# Substitutions in a minibinder against RPABC3

The target was DNA-directed RNA polymerases I, II, and III subunit RPABC3, from saccharomyceta.

Target sequence: MSGNGSDATLFEESFNVTEFDQSKYDRVARISATSSDESTILTLDINVELIQLGIGQNMTVMIATSLALDGSKSEEKGWRDTSKGNQPAEPTLADMYDYVCYGKIYKFEDGDDGKNIKVYASFGGLLLSLNGPYKKLTSLRVDYIYLLVKRQ

Starting minibinder: MSKEEILKEYFEFSYESFKEVFGLENEELLELIKKDARETGLGKENKMLEELGITEEDIEEAIKKFIKEKQ

A model of the two together, with the target as the first chain:
């Protein structure tokens, strides 16, 4: 934790997938997962062609404001285009993860007990909800984020 | 599956999801979906759409068609 990448990282937790529902659509599934410490419940709509997740799968979920490893903010939306020129692109956080989406946080709701909050984000209409402790989620009071998921 | 079918499925899922979470009137809902898709590129930091040859123009056409269908 030298500060490299940590300034852009707003959330990082391990989750275990507890539910998987692909009954409505061919390319989209809705999963539910619980963090390893059981404090945070996640629901996430995923594009099943980009990542394979099933019940019992462990995964790391990170939310960041930048994909740059030094934490700098990019003005460009989305991933870097590596198809132009022959220079290797600098490594990004996306290189370390299996599933990366760009999206927007739309809503915060206070929890019933005043200790938890619920955060909603959308990645092109694929929704994320996080329900967990305020101190883990308050850093998500931003507009635009990257969601990064890595299978463990 | 065609580009049109893939994009239609994404917009249908987006519509149902946003409607469920935000409870907006249809006109506001469609405006939000349109803005979200344009701002985030359908949640894209994925290479799948490029590999399938889906372009920004394809996305824009799909947005217009979806809005018309839902009005």
């Amino acid at each position: 934790m030298s500060g490299n990448g940590s300034d852009a990282t707003l959330f990082e937790e391990s989750f275990n997938v507890t539910e998987f529902d692909q009954s409505k659509y061919d390319r989209v599934a809705r999963i539910s997962a619980t963090s390893s410490d059981e404090s945070t419940i996640l629901t996430l709509d995923i594009n099943v062609e980009l990542i394979q997740l099933g019940i019992g799968q462990n995964m790391t979920v990170m939310i960041a404001t930048s994909l740059a490893l030094d934490g700098s903010k990019s003005e460009e939306k989305g991933w870097r285009d590596t198809s132009k020129g022959n220079q290797p692109a600098e490594p990004t956080l996306a290189d370390m993860y299996d599933y990366v989406c760009y999206g927007k946080i739309y809503k915060f709701e206070d929890g019933d007990d005043g200790k938890n909050i619920k955060v909603y984000a959308s990645f092109g209409g694929l929704l994320l909800s996080l329900n967990g402790p305020y101190k883990k989620l308050t850093s998500l009071r931003v507009d635009y984020i990257y969601l990064l998921v890595k299978r463990q | 599956m065609s580009k049109e079918e893939i994009l239609k499925e994404y917009f249908e899922f987006s519509y149902e999801s946003f409607k469920e979470v935000f409870g907006l009137e249809n006109e506001e809902l469609l405006e939000l979906i349109k803005k979200d898709a344009r701002e985030t590129g359908l949640g894209k930091e994925n290479k799948m759409l490029e590999e399938l040859g889906i372009t920004e123009e394809d996305i824009e056409e799909a947005i217009k068609k979806f809005i018309k269908e839902k009005q």

All structures and outcomes here were computed, so every verdict reflects a predicted interface rather than a measured affinity.

## p.Phe13Lys and p.Met48Gln

Against the starting design, p.Phe13Lys with p.Met48Gln was predicted to make a better binder. In the first helix, Lys13 gave up phenylalanine's packing against target Val28 and Leu126 but formed a salt bridge with Asp45, despite the like charge of Arg30 nearby. In the third, Gln48 kept methionine's contact with target Leu50 and lost Asn47. The salt bridge may have helped, though neither substitution was tested alone. This variant became the current lead.

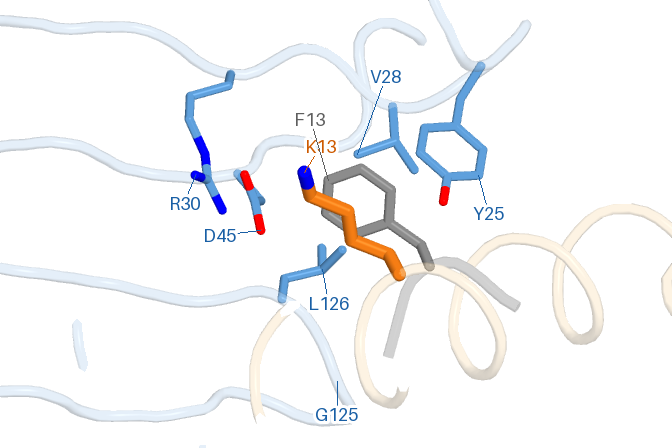
p.Phe13Lys near target Tyr25, Arg30 and Asp45, with the old side chain gray, the new one orange and target residues blue. Dashes in these pictures mark polar contacts in a single prediction; some don't hold up in repeat predictions, and the text doesn't count them.

## p.Glu12Lys and p.Leu52Glu

Between the current lead and the variant carrying p.Glu12Lys and p.Leu52Glu, the prediction favored neither. Neither binder position had held a steady contact, and afterward Lys12 only grazed target Tyr25, which probably explains why the charge changes mattered little. The lead stayed.

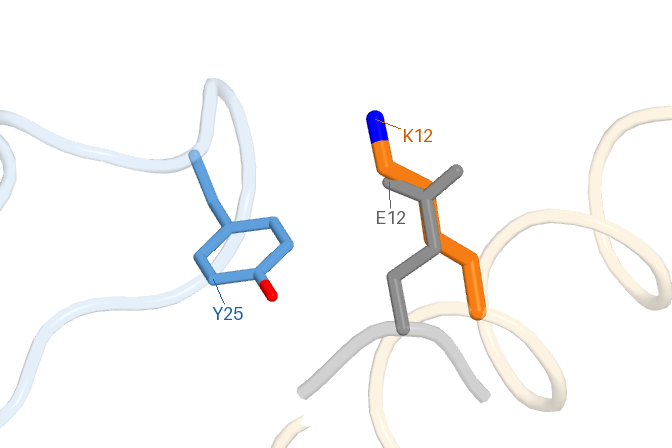
p.Glu12Lys beside target Tyr25.

## p.Phe22Tyr and p.Glu45Arg

The combination of p.Phe22Tyr and p.Glu45Arg severely hurt predicted binding. Binder Phe22 had rested against target Tyr106 and Lys107, while Glu45, in a loop, had only brushed Leu67 and Tyr146. The variant could not be placed confidently on the target, leaving no reliable contacts to explain the loss. It was dropped.

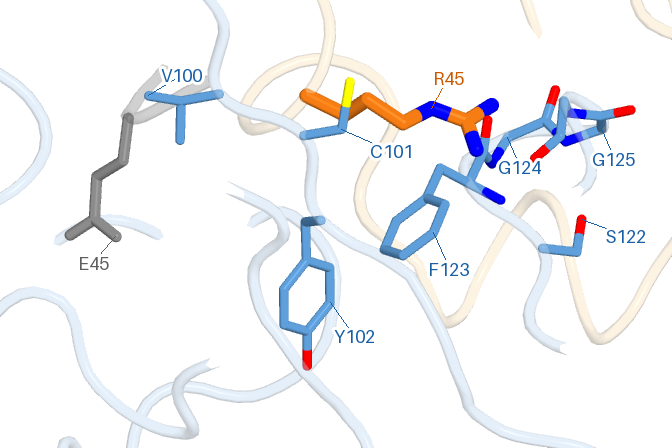
p.Glu45Arg, with the variant laid onto the earlier design's pose, near target Val100, Tyr102 and Phe123.

## p.Lys47Pro

Against the current lead, p.Lys47Pro was predicted to give a far better binder. Binder Lys47 had made no lasting contact, whereas proline packed against target Trp79 and Val100. Its compact, nonpolar ring suits such neighbors, and its rigid backbone may have steadied the start of the third helix.

Farther away, binder Glu5 gained a salt bridge to target Arg27, and Glu9 gained packing on Arg27 and a hydrogen bond to the Val28 backbone. The variant took over as the lead.

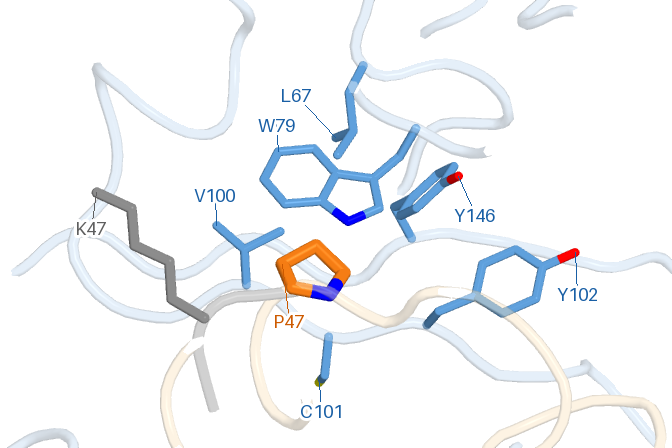
p.Lys47Pro beside target Trp79, Val100 and Tyr102.

## p.Pro47Trp and p.Gln48Ile

Of the current lead and the variant with p.Pro47Trp and p.Gln48Ile, the lead was by far the better predicted binder. Bulky Trp47 reached target Leu50, Tyr99 and Val100 but lost Trp79. Gln48 had packed on target Leu50 and Cys101 and hydrogen-bonded to Tyr99 and the Val100 backbone; isoleucine merely skimmed Asn47. Larger or greasier side chains apparently could not replace that fit, and the pair was discarded.

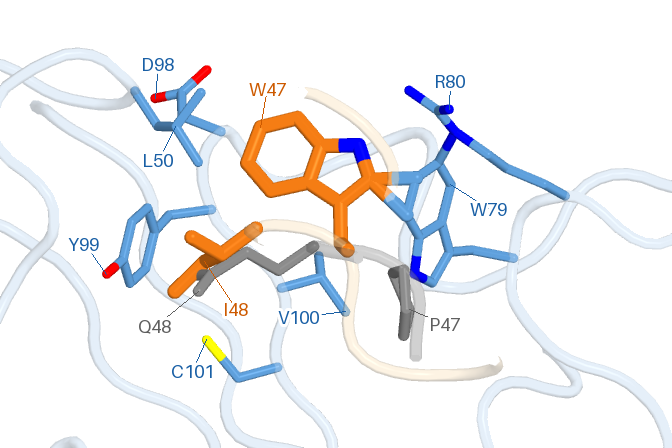
p.Pro47Trp and p.Gln48Ile near target Leu50, Trp79, Tyr99 and Val100.

## p.Glu9Tyr and p.Glu16Met

Together, p.Glu9Tyr and p.Glu16Met greatly weakened predicted binding. Binder Glu9 had hydrogen-bonded to the backbone of target Asp26, Arg27 and Val28, a natural job for a carboxylate; tyrosine only packed against Arg27. Met16 lost glutamate's salt bridge to target Lys24 and hydrogen bond to Tyr25. The pose shifted, plausibly because both polar anchors were gone. The lead was kept.

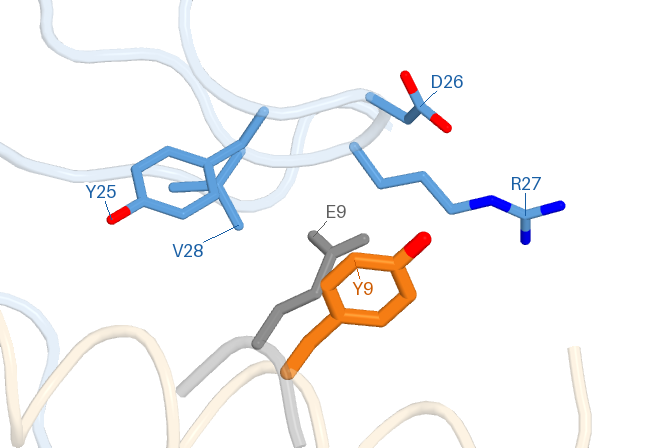
p.Glu9Tyr beside target Tyr25, Asp26, Arg27 and Val28.

## p.Lys34Glu and p.Pro47Glu

Against the current lead, p.Lys34Glu with p.Pro47Glu was expected to leave a far poorer binder. Binder position 34 had no steady contact either way. Glu47 abandoned target Trp79 and Val100 and just brushed Arg80, while the first helix lost contacts with Arg27 and Val28. Losing proline was the likelier cause, and neither substitution was retained.

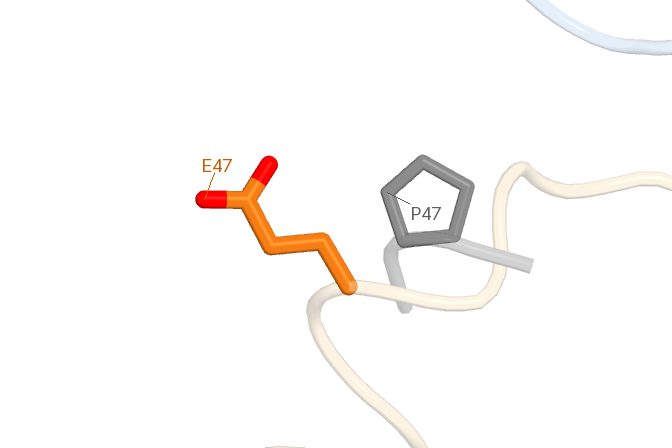
p.Pro47Glu, with the old binder laid onto the new pose and no target residue close enough to draw.

## p.Ser17Asp

Of the current lead and the p.Ser17Asp variant, the better predicted binder was the lead, which stayed. In the first helix, aspartate turned serine's hydrogen bond with target Arg30 into a salt bridge and still packed on Leu127. However, it also put negative charge near target Asp45, and that repulsion may have outweighed the gain.

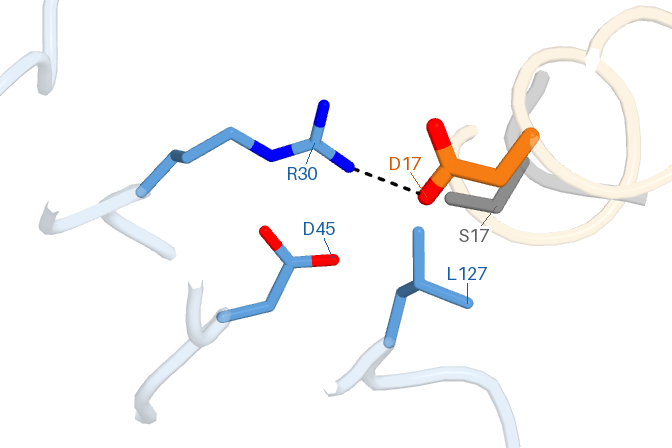
p.Ser17Asp near target Arg30, Asp45 and Leu127.

## p.Asn46Ser and p.Pro47Glu

Introducing p.Asn46Ser and p.Pro47Glu sharply reduced predicted binding. The binder's loop residue Asn46 had packed on target Cys101 and Tyr102 and hydrogen-bonded to the Tyr102 backbone. In a shifted pose, Ser46 and Glu47 only grazed target Trp79. Glu47 had already featured in a large loss, so serine's share was unclear. The variant was set aside.

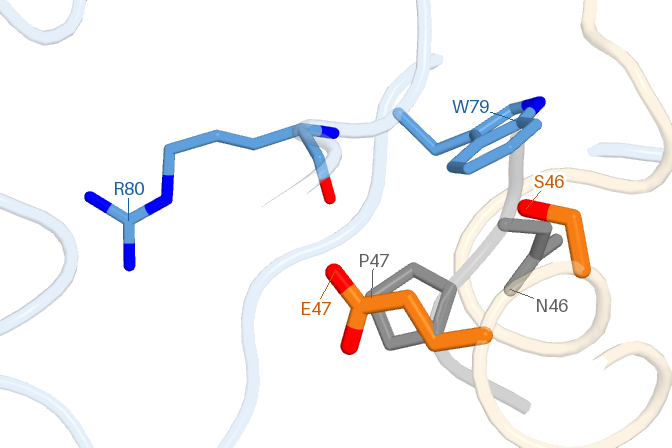
p.Asn46Ser and p.Pro47Glu near target Trp79 and Arg80, with the old binder laid onto the new pose.

## p.Pro47Gln and p.Gln48Arg

Against the current lead, p.Pro47Gln with p.Gln48Arg was predicted to produce a much poorer binder. Gln47 made no steady contact, and Arg48 kept only the packing on target Leu50, losing the hydrogen bonds to Tyr99 and Val100. As with every replacement of Pro47, binder Glu5 lost its salt bridge to target Arg27, suggesting that proline helped seat the whole binder. The lead stood.

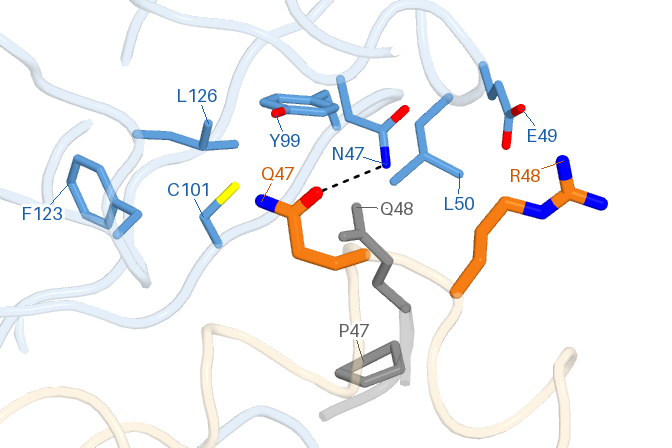
p.Pro47Gln and p.Gln48Arg near target Leu50, Tyr99 and Cys101, with the old binder laid onto the new pose.

## p.Glu9Leu

Comparing the current lead with the p.Glu9Leu variant, the prediction preferred the lead. Leucine packed against target Tyr25 and Val28, but its side chain could not accept hydrogen bonds from the backbone as glutamate's had. New first-helix contacts with target Gly124 and Gly125 seemingly did not compensate, so Glu9 was retained.

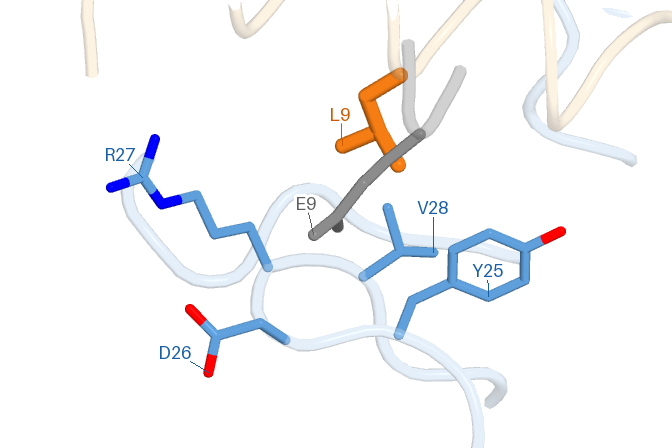
p.Glu9Leu beside target Tyr25, Asp26, Arg27 and Val28.

## p.Glu9Asn and p.Leu42Tyr

Pairing p.Glu9Asn with p.Leu42Tyr badly hurt predicted binding. Binder loop position 42 had no steady contact before or after. Asn9 packed on target Arg27 but made none of glutamate's backbone hydrogen bonds. Polarity alone appeared insufficient, perhaps because asparagine is shorter and uncharged. The lead was unchanged.

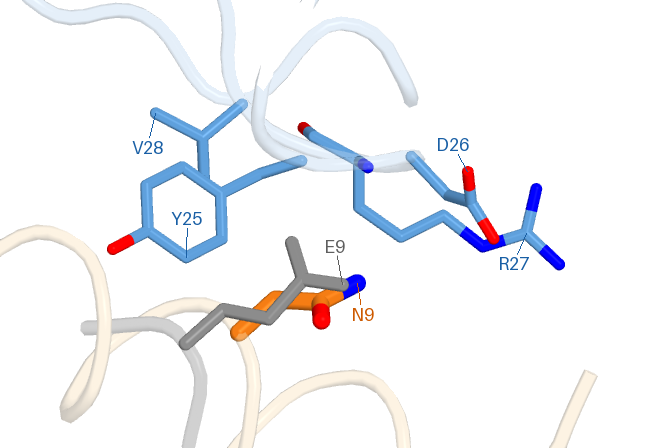
p.Glu9Asn beside target Tyr25, Asp26, Arg27 and Val28.

## p.Tyr10Ile and p.Leu49Phe

Against the current lead, p.Tyr10Ile with p.Leu49Phe was predicted to yield a better binder. Ile10 gave up tyrosine's contacts with target Val28 and Asn47, kept Leu126 and added Gly125. Phe49 reached target Gly124, where leucine had made no steady contact. Glycines leave their backbone exposed, and these nonpolar side chains may have covered it well.

Binder Ser17 also gained a hydrogen bond to target Asp45, while Lys13 lost its salt bridge there. Gln48 traded its hydrogen bond to target Tyr99 for one to the Phe123 backbone. Both substitutions were carried forward, their separate contributions unknown.

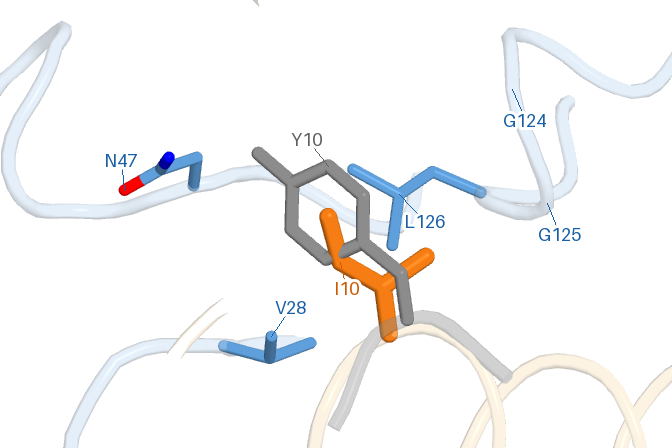
p.Tyr10Ile near target Val28, Asn47, Gly125 and Leu126.

## p.Glu20Lys

Neither the current lead nor the p.Glu20Lys variant was clearly the better predicted binder. Glu20, in the first helix, had only just reached target Arg30, and lysine made no steady contact. That fringe interaction seemed dispensable, and the lead remained.

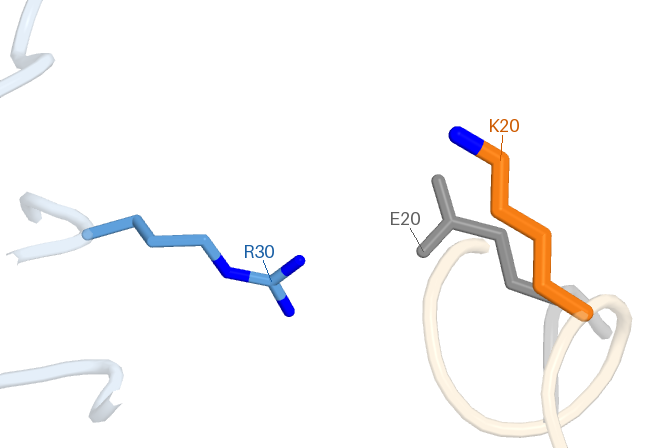
p.Glu20Lys near target Arg30.

## p.Gln48Lys

The p.Gln48Lys substitution hurt predicted binding. Lysine packed on target Leu50 but lost glutamine's contact with Cys101 and hydrogen bonds to the Val100 and Phe123 backbones. Neighboring binder Asn46 also let go of target Cys101 and Tyr102. Glutamine's neutral amide probably fitted better and helped hold this segment in place, so it stayed.

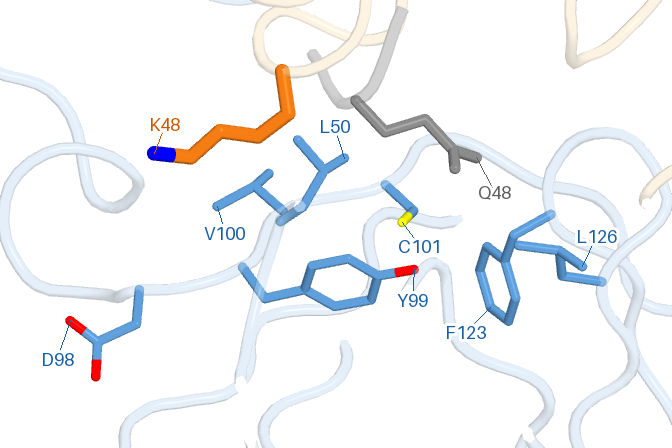
p.Gln48Lys near target Leu50, Val100, Cys101 and Phe123.

## p.Glu9Arg and p.Lys13Ile

Against the current lead, p.Glu9Arg with p.Lys13Ile was expected to leave a far weaker binder. Arg9 formed a salt bridge with target Asp26 but sacrificed the one with Arg27, along with the backbone hydrogen bonds. Ile13 preserved lysine's packing on target Tyr25, Val28 and Asp45. Position 9 was therefore the likelier source of trouble, and the pair was dropped.

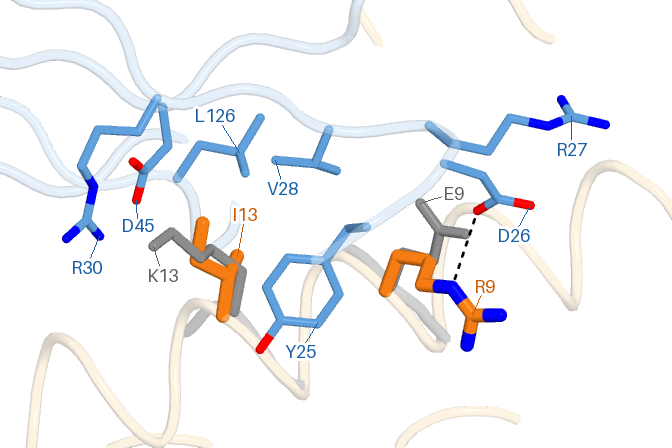
p.Glu9Arg and p.Lys13Ile near target Tyr25, Asp26, Arg27 and Asp45.

## p.Glu45Arg and p.Glu51Ser

The current lead and the variant with p.Glu45Arg and p.Glu51Ser were about level in predicted binding, so the lead was kept. Binder Arg45 packed on target Tyr102 as glutamate had, while Ser51 loosened a contact with Leu50. Arginine's tolerance here cast suspicion on p.Phe22Tyr for the earlier large loss, although the surrounding sequence had since changed.

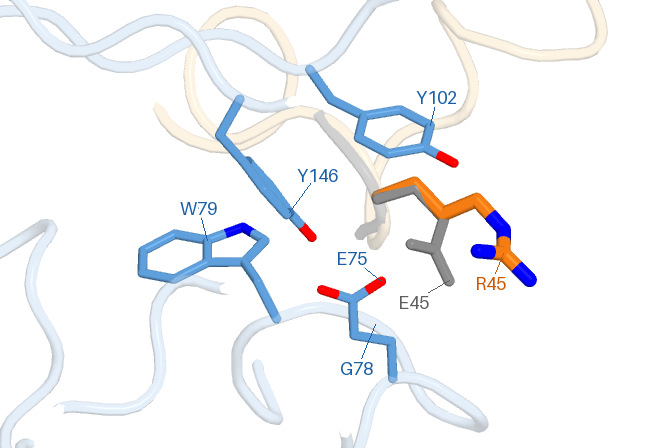
p.Glu45Arg near target Trp79, Tyr102 and Tyr146.

## p.Ser2Ala and p.Ser17Arg

Combining p.Ser2Ala with p.Ser17Arg lowered predicted binding. Ala2, near the binder's tip, picked up only a glancing contact with target Arg27. Arg17 gained a salt bridge to target Asp45 and a hydrogen bond to Thr43, but brought positive charge against Arg30. This mirrored aspartate's result, suggesting that either charge met a repelling neighbor, whereas serine could hydrogen-bond to both. Neither substitution was kept.

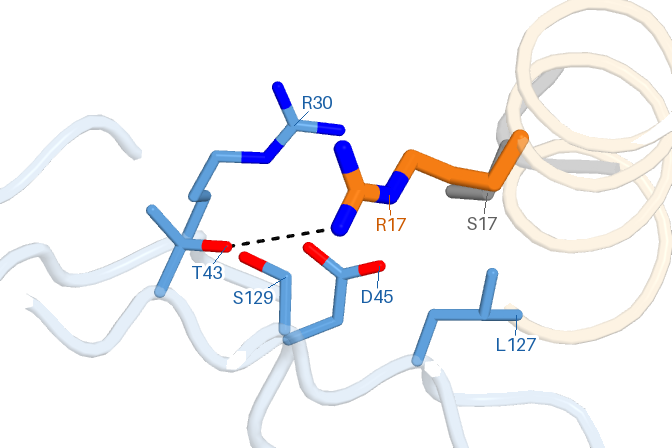
p.Ser17Arg near target Arg30, Thr43, Asp45 and Leu127.

## p.Leu42Gly and p.Glu45Lys

Against the current lead, p.Leu42Gly with p.Glu45Lys was predicted to make a better binder. Position 42 still had no steady contact, and Lys45 packed on target Tyr102 just as glutamate had. The contacts did not explain the gain, though glycine might have eased the binder's loop conformation. Both substitutions were adopted.

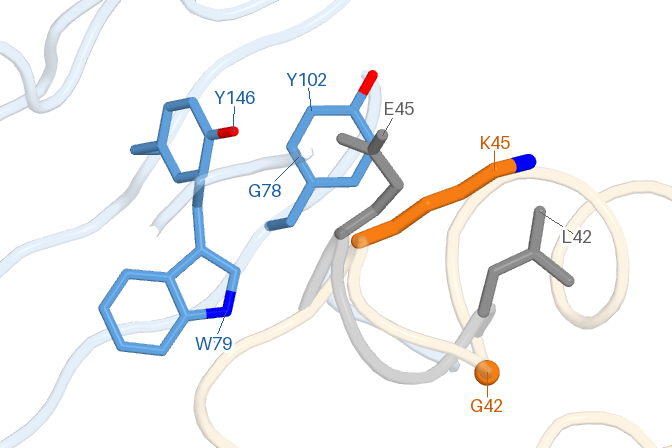
p.Leu42Gly and p.Glu45Lys near target Trp79, Tyr102 and Tyr146.

## What the predictions favored

That last variant was the best overall, with a confidently modelled interface and far better predicted binding than the start. It carried p.Tyr10Ile, p.Phe13Lys, p.Leu42Gly, p.Glu45Lys, p.Lys47Pro, p.Met48Gln and p.Leu49Phe.

Final sequence: MSKEEILKEIFEKSYESFKEVFGLENEELLELIKKDARETGGGKKNPQFEELGITEEDIEEAIKKFIKEKQ

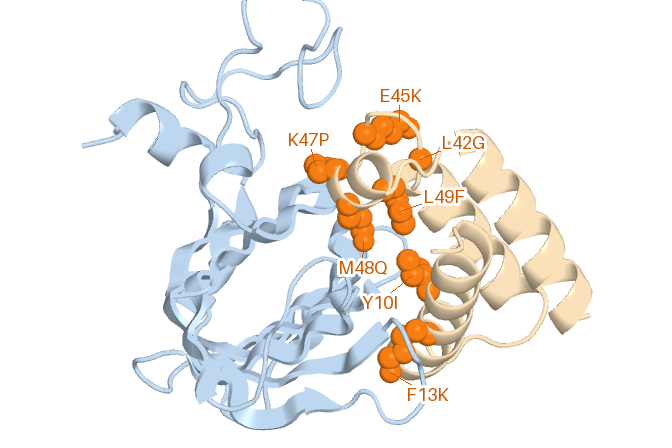
The final complex, with the target pale blue, the binder pale orange and side chains that differ from the start as orange spheres.

Along the binder's first helix, the predictions favored glutamate at position 9, gripping the target backbone from Asp26 to Val28, flanked by Glu5 and Glu16 pairing with target Arg27 and Lys24. Position 17 suited a small, neutral hydrogen bonder between target Arg30 and Asp45.

Around the third helix, they favored proline at 47 against target Trp79 and Val100, with the amides of Asn46 and Gln48 beside the strand bearing Cys101. Nonpolar Ile10 and Phe49 were favored as a pair over target Gly124 to Leu126.

Binder Phe18, Phe22 and Leu32 packed around target Tyr106, with Asp36 hydrogen-bonding to it and Glu39 pairing with Lys104, though none was tested alone. Binder positions 12, 20 and 45 tolerated charge reversal in at least one setting.

The predictions argued against replacing Glu9 or Pro47, charging position 17 or putting lysine at 48. Above all, they disfavored giving up hydrogen bonds to the target's backbone, even in exchange for nonpolar packing or a new salt bridge.